The target is a putative pre-16S rRNA nuclease from bacteria.

Target sequence: MRILALDIGDRRIGVAMSDPVGILATPHSIIGRTADADDMAAIVKILEQYQIKKIVVGFPIKLDGNVGDQAIKVQVFVEHLVAHTGVPVEYRDERMSTVSARRLMQQSRTKKVKQKVHDDAAAAAVILQSYLDEQAPSVDL

Starting minibinder: SEEEERELYRMLRDYIMESFGLSEKEAEETLEFLLELAKQNPELRKYFRKFLRYLIERRRRRQ

The predicted pose of the binder on its target:
Amino acid sequence: MRILALDIGDRRIGVAMSDPVGILATPHSIIGRTADADDMAAIVKILEQYQIKKIVVGFPIKLDGNVGDQAIKVQVFVEHLVAHTGVPVEYRDERMSTVSARRLMQQSRTKKVKQKVHDDAAAAAVILQSYLDEQAPSVDL
Amino acid sequence: SEEEERELYRMLRDYIMESFGLSEKEAEETLEFLLELAKQNPELRKYFRKFLRYLIERRRRRQ
Repeated sequence: MRILALDIGDRRIGVAMSDPVGILATPHSIIGRTADADDMAAIVKILEQYQIKKIVVGFPIKLDGNVGDQAIKVQVFVEHLVAHTGVPVEYRDERMSTVSARRLMQQSRTKKVKQKVHDDAAAAAVILQSYLDEQAPSVDL
Repeated sequence: SEEEERELYRMLRDYIMESFGLSEKEAEETLEFLLELAKQNPELRKYFRKFLRYLIERRRRRQ
């Protein structure tokens, strides 16, 4: 089962995707936000292209405690996405995911990694990999 | 051995190309990202090794 993860920000949506077996998460793309309808259309295209059956969304609690406005915006967008697509969404606590991805990119010794992978797509991949690791005892195959 | 590592790299790259519909260059970029994550995060390294075993066993069955 292929799973999509979204890191929904104000200006960009980071997109990550699993392999068809649901073991490995990879960064996929960045959606530059314009209008919710355009943003949703971009996500729908990915859902259809890869036949995605489940979406994981990072729940945006900022470390500074400012959680209300952004969390509400994300929830409203996700409600519309679910209503439009019928694809179920599960929220994940992302408070450390973006910080962890930035820390990994900052600590990377290769500039190729920093230049080729956007932080938002990397954050989505970290969220998704954590989700996959919790769901699948297939790690023990 | 270095030969085994090169073969494993190619196997991972090919799996990523097929699984995600990526070009060879895009798959190599993705793989370099994943290897860097595994290098710096012991939990991700553990899962990456188990994923590698899955791929090796899958390939042996197809041959």

Every structure and outcome here comes from computer prediction, and none has been measured in the lab.

Once L44F and K50R are introduced into the binder, its predicted interaction with the target stays about the same. In helix 3, L44 only grazes target Q129 and D133, whereas the larger phenylalanine rests against Q129. K50 has no steady partner, and arginine just brushes target D133 and A136. The starting design remains the current lead.

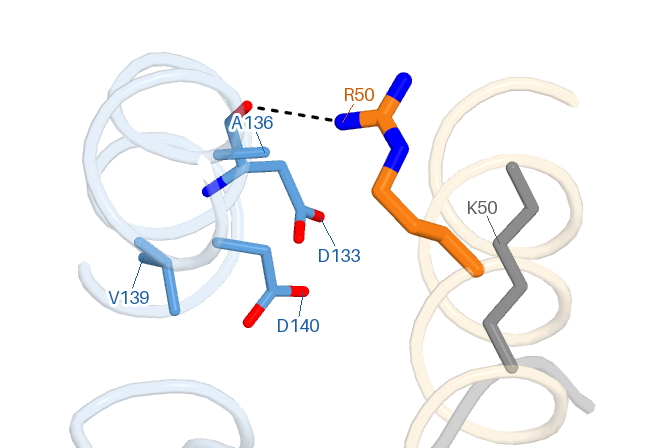
K50R near target D133, A136, V139 and D140, with the old side chain in gray, the new one in orange and target residues in blue. These views use one predicted model apiece and draw its polar contacts as dashes; some don't hold up in repeat predictions, and the text doesn't count them.

The second design pairs E36L with K50R, and in the model the change seems to do next to nothing. Leucine removes a charge from helix 2 but lies against the same target residues as glutamate, S108 and V113. R50 again only skims the surface. Neither mutation is kept.

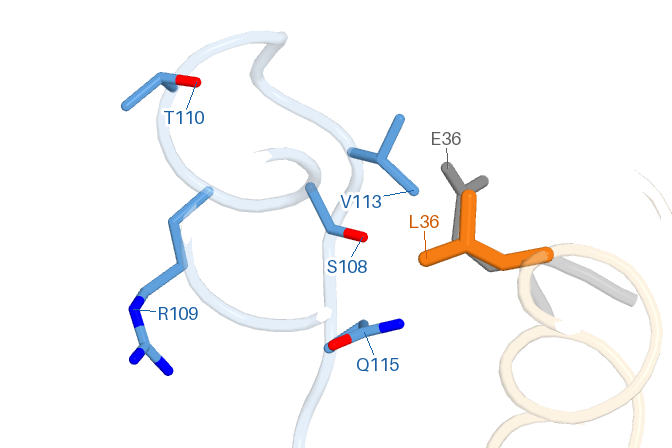
E36L beside target S108, R109, T110 and V113.

The way I read the prediction, E36F is a non-event for binding, and we leave it behind. The ring keeps glutamate's contact with target S108 but loses V113. This position appears to accept quite different side chains.

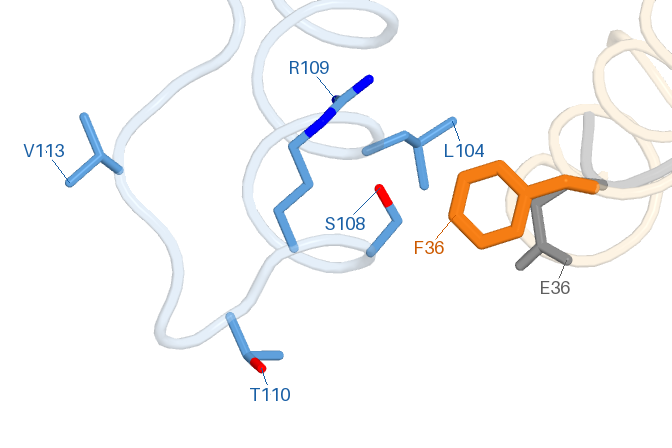
E36F with target L104, S108 and V113.

The F20L, L37Q variant is expected to lose affinity for the target. F20, in helix 1, lies across target M17, S18, D19 and T26, while L37, in helix 2, meets target L104. With the ring gone and that leucine made polar, the model cannot place the binder reliably. Lost hydrophobic packing is a plausible cause, though either mutation could be responsible. We drop both.

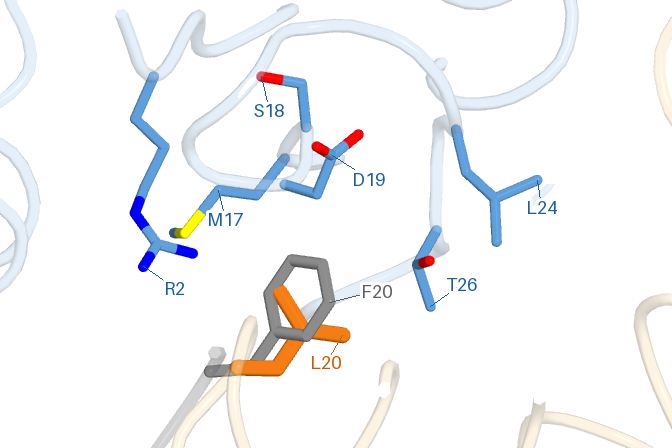
F20L among target M17, S18, D19 and T26.

Once E29V, E36L, Y47R and R58E go in together, the modelled interaction strengthens. V29 gives up glutamate's salt bridge to target K116 and instead nestles against K112, V113 and K116; lysines have long nonpolar stems that can suit a valine. L36 now touches target L104 and S108. Y47 simply leans on target D133, whereas the positively charged arginine also forms a salt bridge with it. Position 58 has no steady contact either way. Elsewhere, binder Q40 and N41 gain hydrogen bonds to target Q107 and D133. No single mutation can take the credit, and all four enter the current lead.

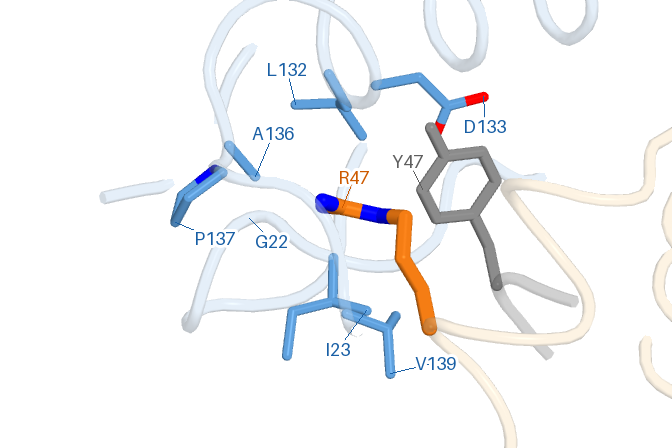
Y47R with target G22, I23, L132, D133 and A136.

Next come E43R and L44F, which seem to help predicted binding a great deal. E43 has no steady partner, but arginine lies against target D133 and forms a salt bridge with E134. F44 keeps leucine's contact with target Q129 and extends to L24. Replacing a negative charge with a positive one beside two acidic residues makes chemical sense. Since L44F did little earlier, I suspect the arginine, although the background has changed too. Both are carried forward.

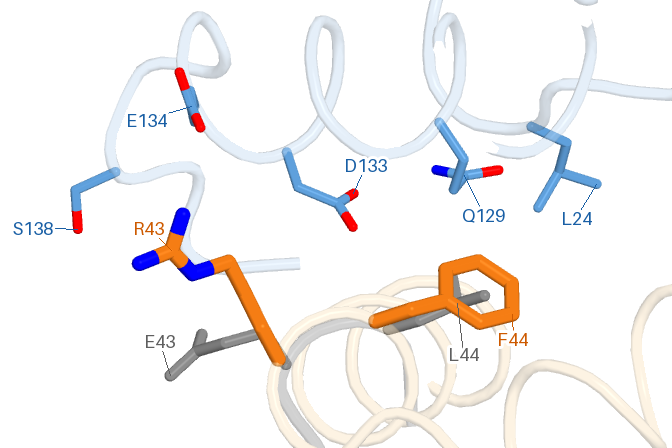
L44F and E43R near target L24, Q129, D133 and E134.

As I see it, Q40N with F51M is a large loss for computed binding. The shorter N40 preserves both the contact with target L104 and the hydrogen bond to Q107. In helix 3, methionine still meets target I23 and L24 but loses phenylalanine's contact with L141. Such modest differences hardly explain so large a drop. The current lead stands.

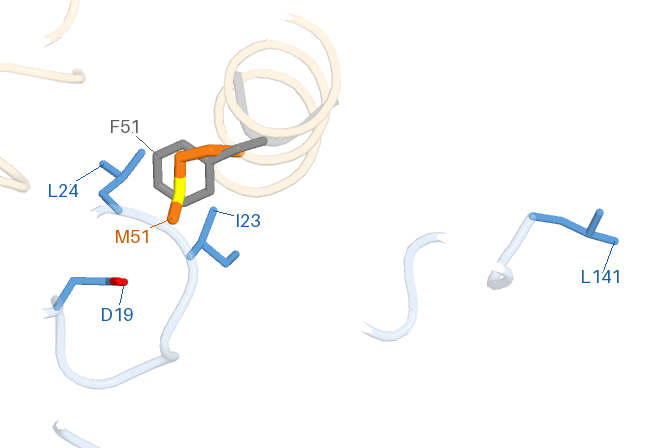
F51M beside target I23, L24 and L141.

The L34N variant is predicted to gain affinity. In helix 2, leucine rests on target T26, whereas asparagine hydrogen-bonds to the backbone of A25. Binder I16 also picks up target L24. A short amide can satisfy an exposed backbone group along a strand, which leucine's side chain cannot, and that may be the advantage. This mutation acts alone, so it earns the credit and joins the current lead.

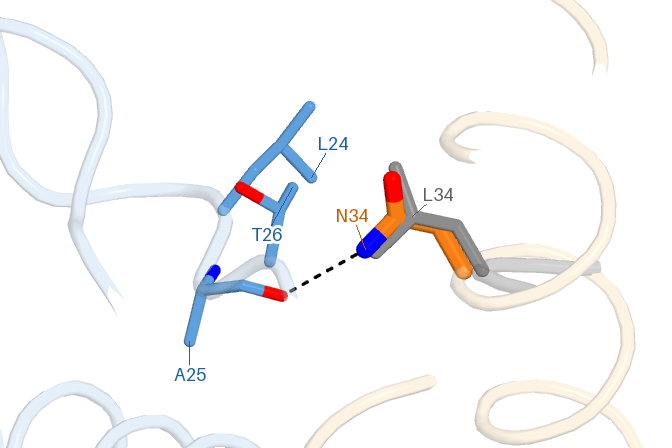
L34N next to target L24, A25 and T26.

With F51L introduced, the predicted interaction weakens. Phenylalanine sits against target I23, and leucine touches both I23 and L24, while binder R47 gains a hydrogen bond to the I23 backbone. So the contacts alone don't account for the loss. Perhaps phenylalanine's broad, flat face fits this hydrophobic loop better. We keep F51.

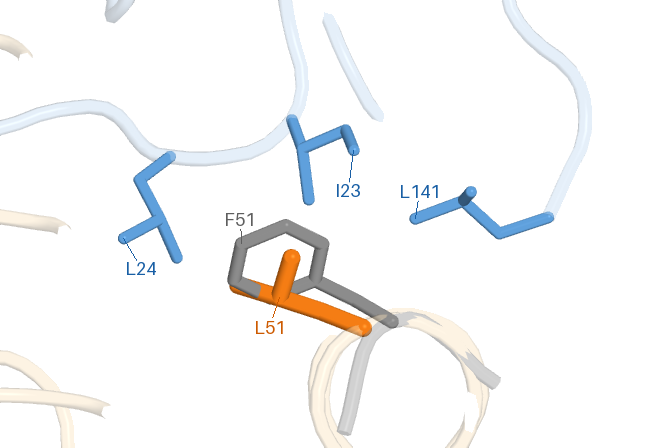
F51L with target I23, L24 and L141.

The combination of I16V, L37S, F44H and F48W seems to hurt modelled binding badly. The smaller V16 nearly loses touch with target L24, and S37 withdraws from L104 and Q129. H44 gains a hydrogen bond to target Q129 but gives up L24, while W48 meets L24 just as phenylalanine does. Binder Y15 loses L24 as well. My inference is that the new polar contacts cannot make up for thinner hydrophobic packing, and the design is set aside.

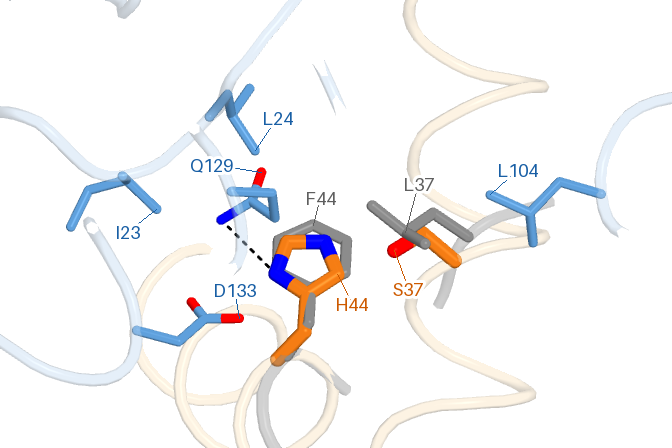
F44H and L37S with target L24, L104, Q129 and D133.

To my eye, L22M with K50R makes no real difference to predicted binding. In the loop after helix 1, leucine has no steady target contact, and methionine only brushes target T26 and P27. Position 50 trades faint contacts with target S138 and L141 for one with V139. Both positions look peripheral, and the current lead is unchanged.

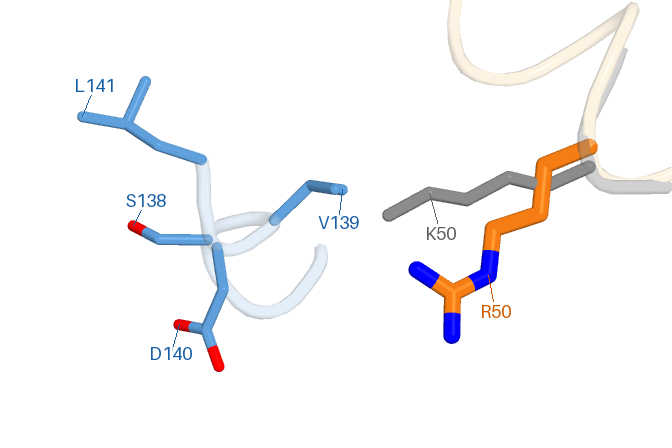
K50R near target S138, V139, D140 and L141.

The E32N, K50R variant is expected to lose much of its affinity. In helix 2, E32 lies against target V113, while asparagine turns to S108 and hydrogen-bonds to its backbone. R50 forms a salt bridge with target D140. Meanwhile, binder V29 loses target K116, and Q40 loses L104. Because K50R has appeared in otherwise neutral designs, suspicion falls on E32N, which may unsettle helix 2, but it is not tested alone. Neither is kept.

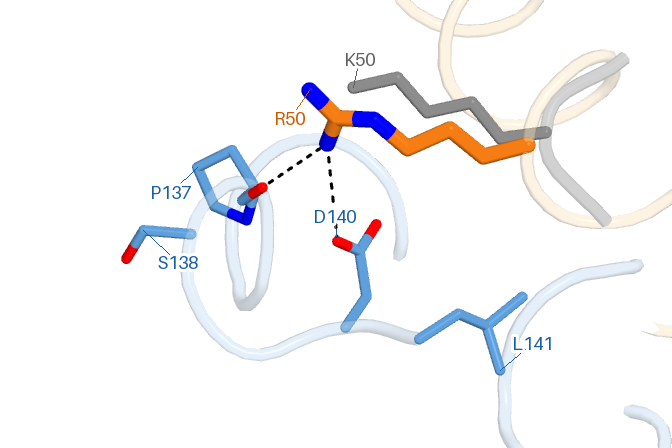
K50R alongside target P137, S138, D140 and L141.

Once F20H, F33Y, N34L and R47V are introduced, the computed interaction weakens sharply, and the binder shifts on the target. H20 leaves target S18 and D19 and makes backbone hydrogen bonds to H28 and Y50. Y33 keeps target P27, M105 and A122 but loses L104 and A125, perhaps because its hydroxyl suits that nonpolar patch poorly. L34 forfeits the hydrogen bond to target A25. V47 touches target I23 but cannot replace arginine's salt bridge to D133 or its hydrogen bond to the G22 backbone. Binder Y15 also lets go of target D19. The blame cannot be divided, and we discard all four.

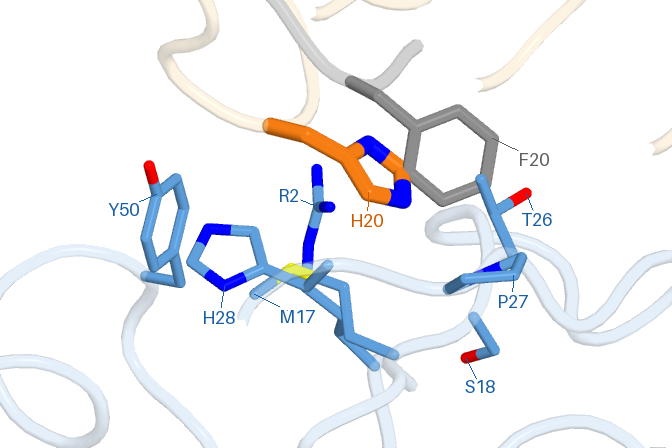
F20H with target M17, T26, H28 and Y50.

Changing F20E, V29F, R43L and F48T together seems very damaging to predicted binding. No dependable binding arrangement emerges, so I can only reason from the old contacts. E20 puts a negative charge where the ring lay against target D19. F29 adds bulk by target K112 and K116, L43 removes the positive charge beside D133 and E134, and T48 offers less surface to L24. Any of these could matter, and none is kept.

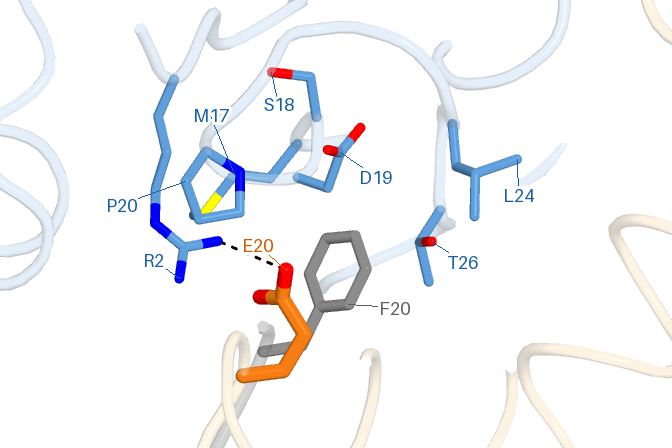
F20E among target M17, S18, D19 and T26.

My reading of N34T, L37P, R43Q and F51L is a heavy loss for modelled binding. T34 swaps the hydrogen bond to target A25 for one to T26. P37 loses target L104 and Q129, and proline may also distort helix 2, which would fit binder Q40 losing L104 and Q107. Q43 scarcely reaches target D133 and leaves E134. L51 again meets target I23 and L24, a mutation already unfavorable alone. We stay with the current lead.

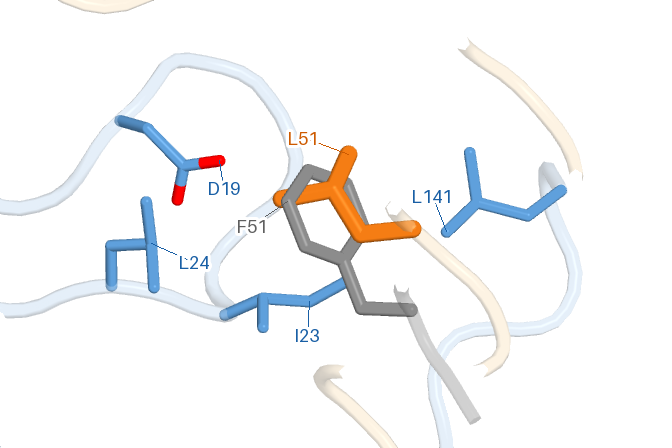
F51L near target D19, I23 and L24.

The variant carrying Y15K, Q40P, R47Q and F51Y is predicted to lose affinity severely, and the model finds no convincing way to dock it. K15 removes the tyrosine that hydrogen-bonds to target D19 and covers L24. P40 removes the hydrogen bond to target Q107 and may disrupt the helix. Q47 cannot form a salt bridge with target D133, and Y51 brings a hydroxyl toward the hydrophobic I23. Each is a possible cause, and all are dropped.

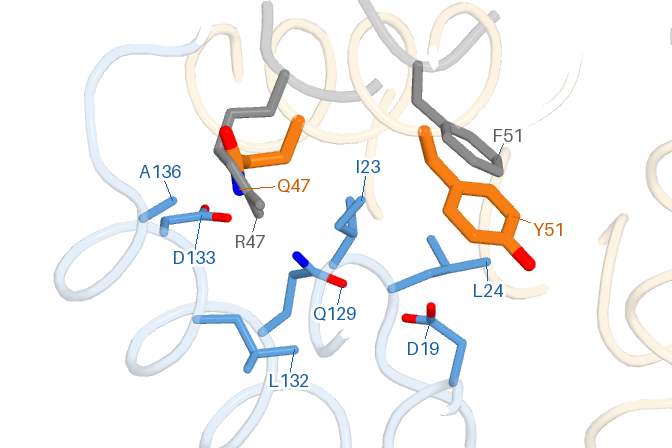
R47Q and F51Y with target I23, L24, D133 and A136.

Once F44Y and F48L are introduced, the predicted interaction strengthens. Y44 keeps phenylalanine's contacts with target L24 and Q129 but loses D133. F48 rests on target L24, whereas the smaller leucine only grazes I23 and L24. The gains lie elsewhere: binder F20 reaches target L24, F51 reaches V21, and N41 hydrogen-bonds to D133. In exchange, binder I16 loses target L24 and N34 loses its bond to A25. The pair may let the helices settle differently, though neither mutation is isolated. Both are kept.

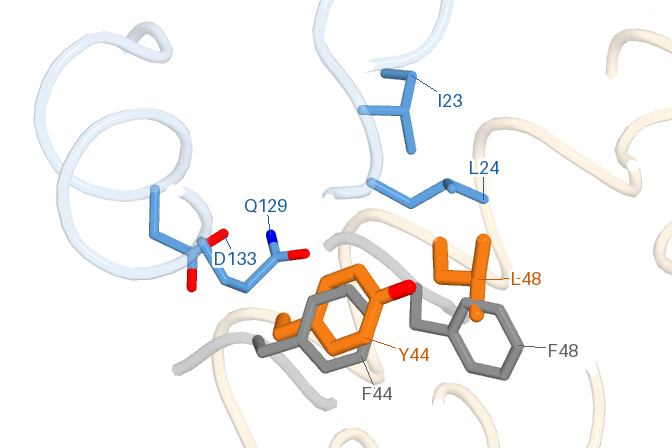
F44Y and F48L beside target I23, L24, Q129 and D133.

That design is the best overall, with a confidently modelled interface and far better predicted binding than the start. It carries E29V, L34N, E36L, E43R, F44Y, Y47R, F48L and R58E.

Final minibinder: SEEEERELYRMLRDYIMESFGLSEKEAEVTLEFNLLLAKQNPRYRKRLRKFLRYLIEERRRRQ

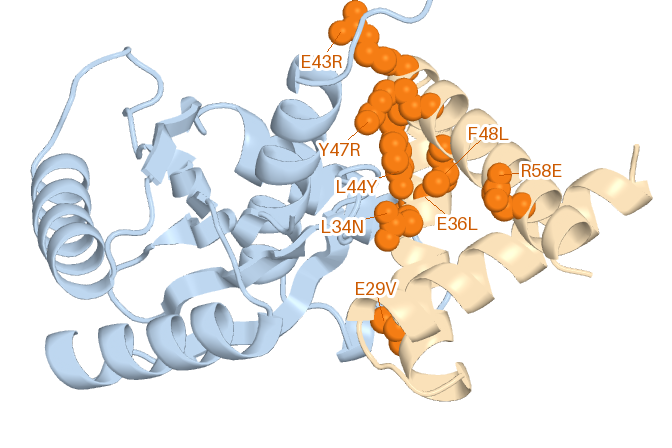
The final complex, with the target in pale blue, the binder in pale orange and side chains that differ from the start as orange spheres.

So what does this target want? The predictions favor aromatic packing around its stretch from M17 to P27. Binder Y15 hydrogen-bonds to target D19, F20 spans M17 to T26, Y44 covers L24 and Q129, and F51 meets V21 and I23. Along helix 2, they favor F33 against target P27, L104, M105, A122 and A125, supported by V29 and L37, with E32 at target V113 and Q40 bonding to Q107. Arginines at binder positions 43 and 47 suit the acidic patch around target D133. Asparagine is preferred to leucine at 34, although its hydrogen bond does not persist. Binder positions 22, 36 and 50 look tolerant.

The predictions argue against leucine at binder position 51 and, less directly because these mutations came in groups, against replacing F20, shrinking L37, putting proline in helix 2 or removing the arginines. They also warn against trading established packing for a new hydrogen bond or salt bridge, since several designs gain one and still fare far worse.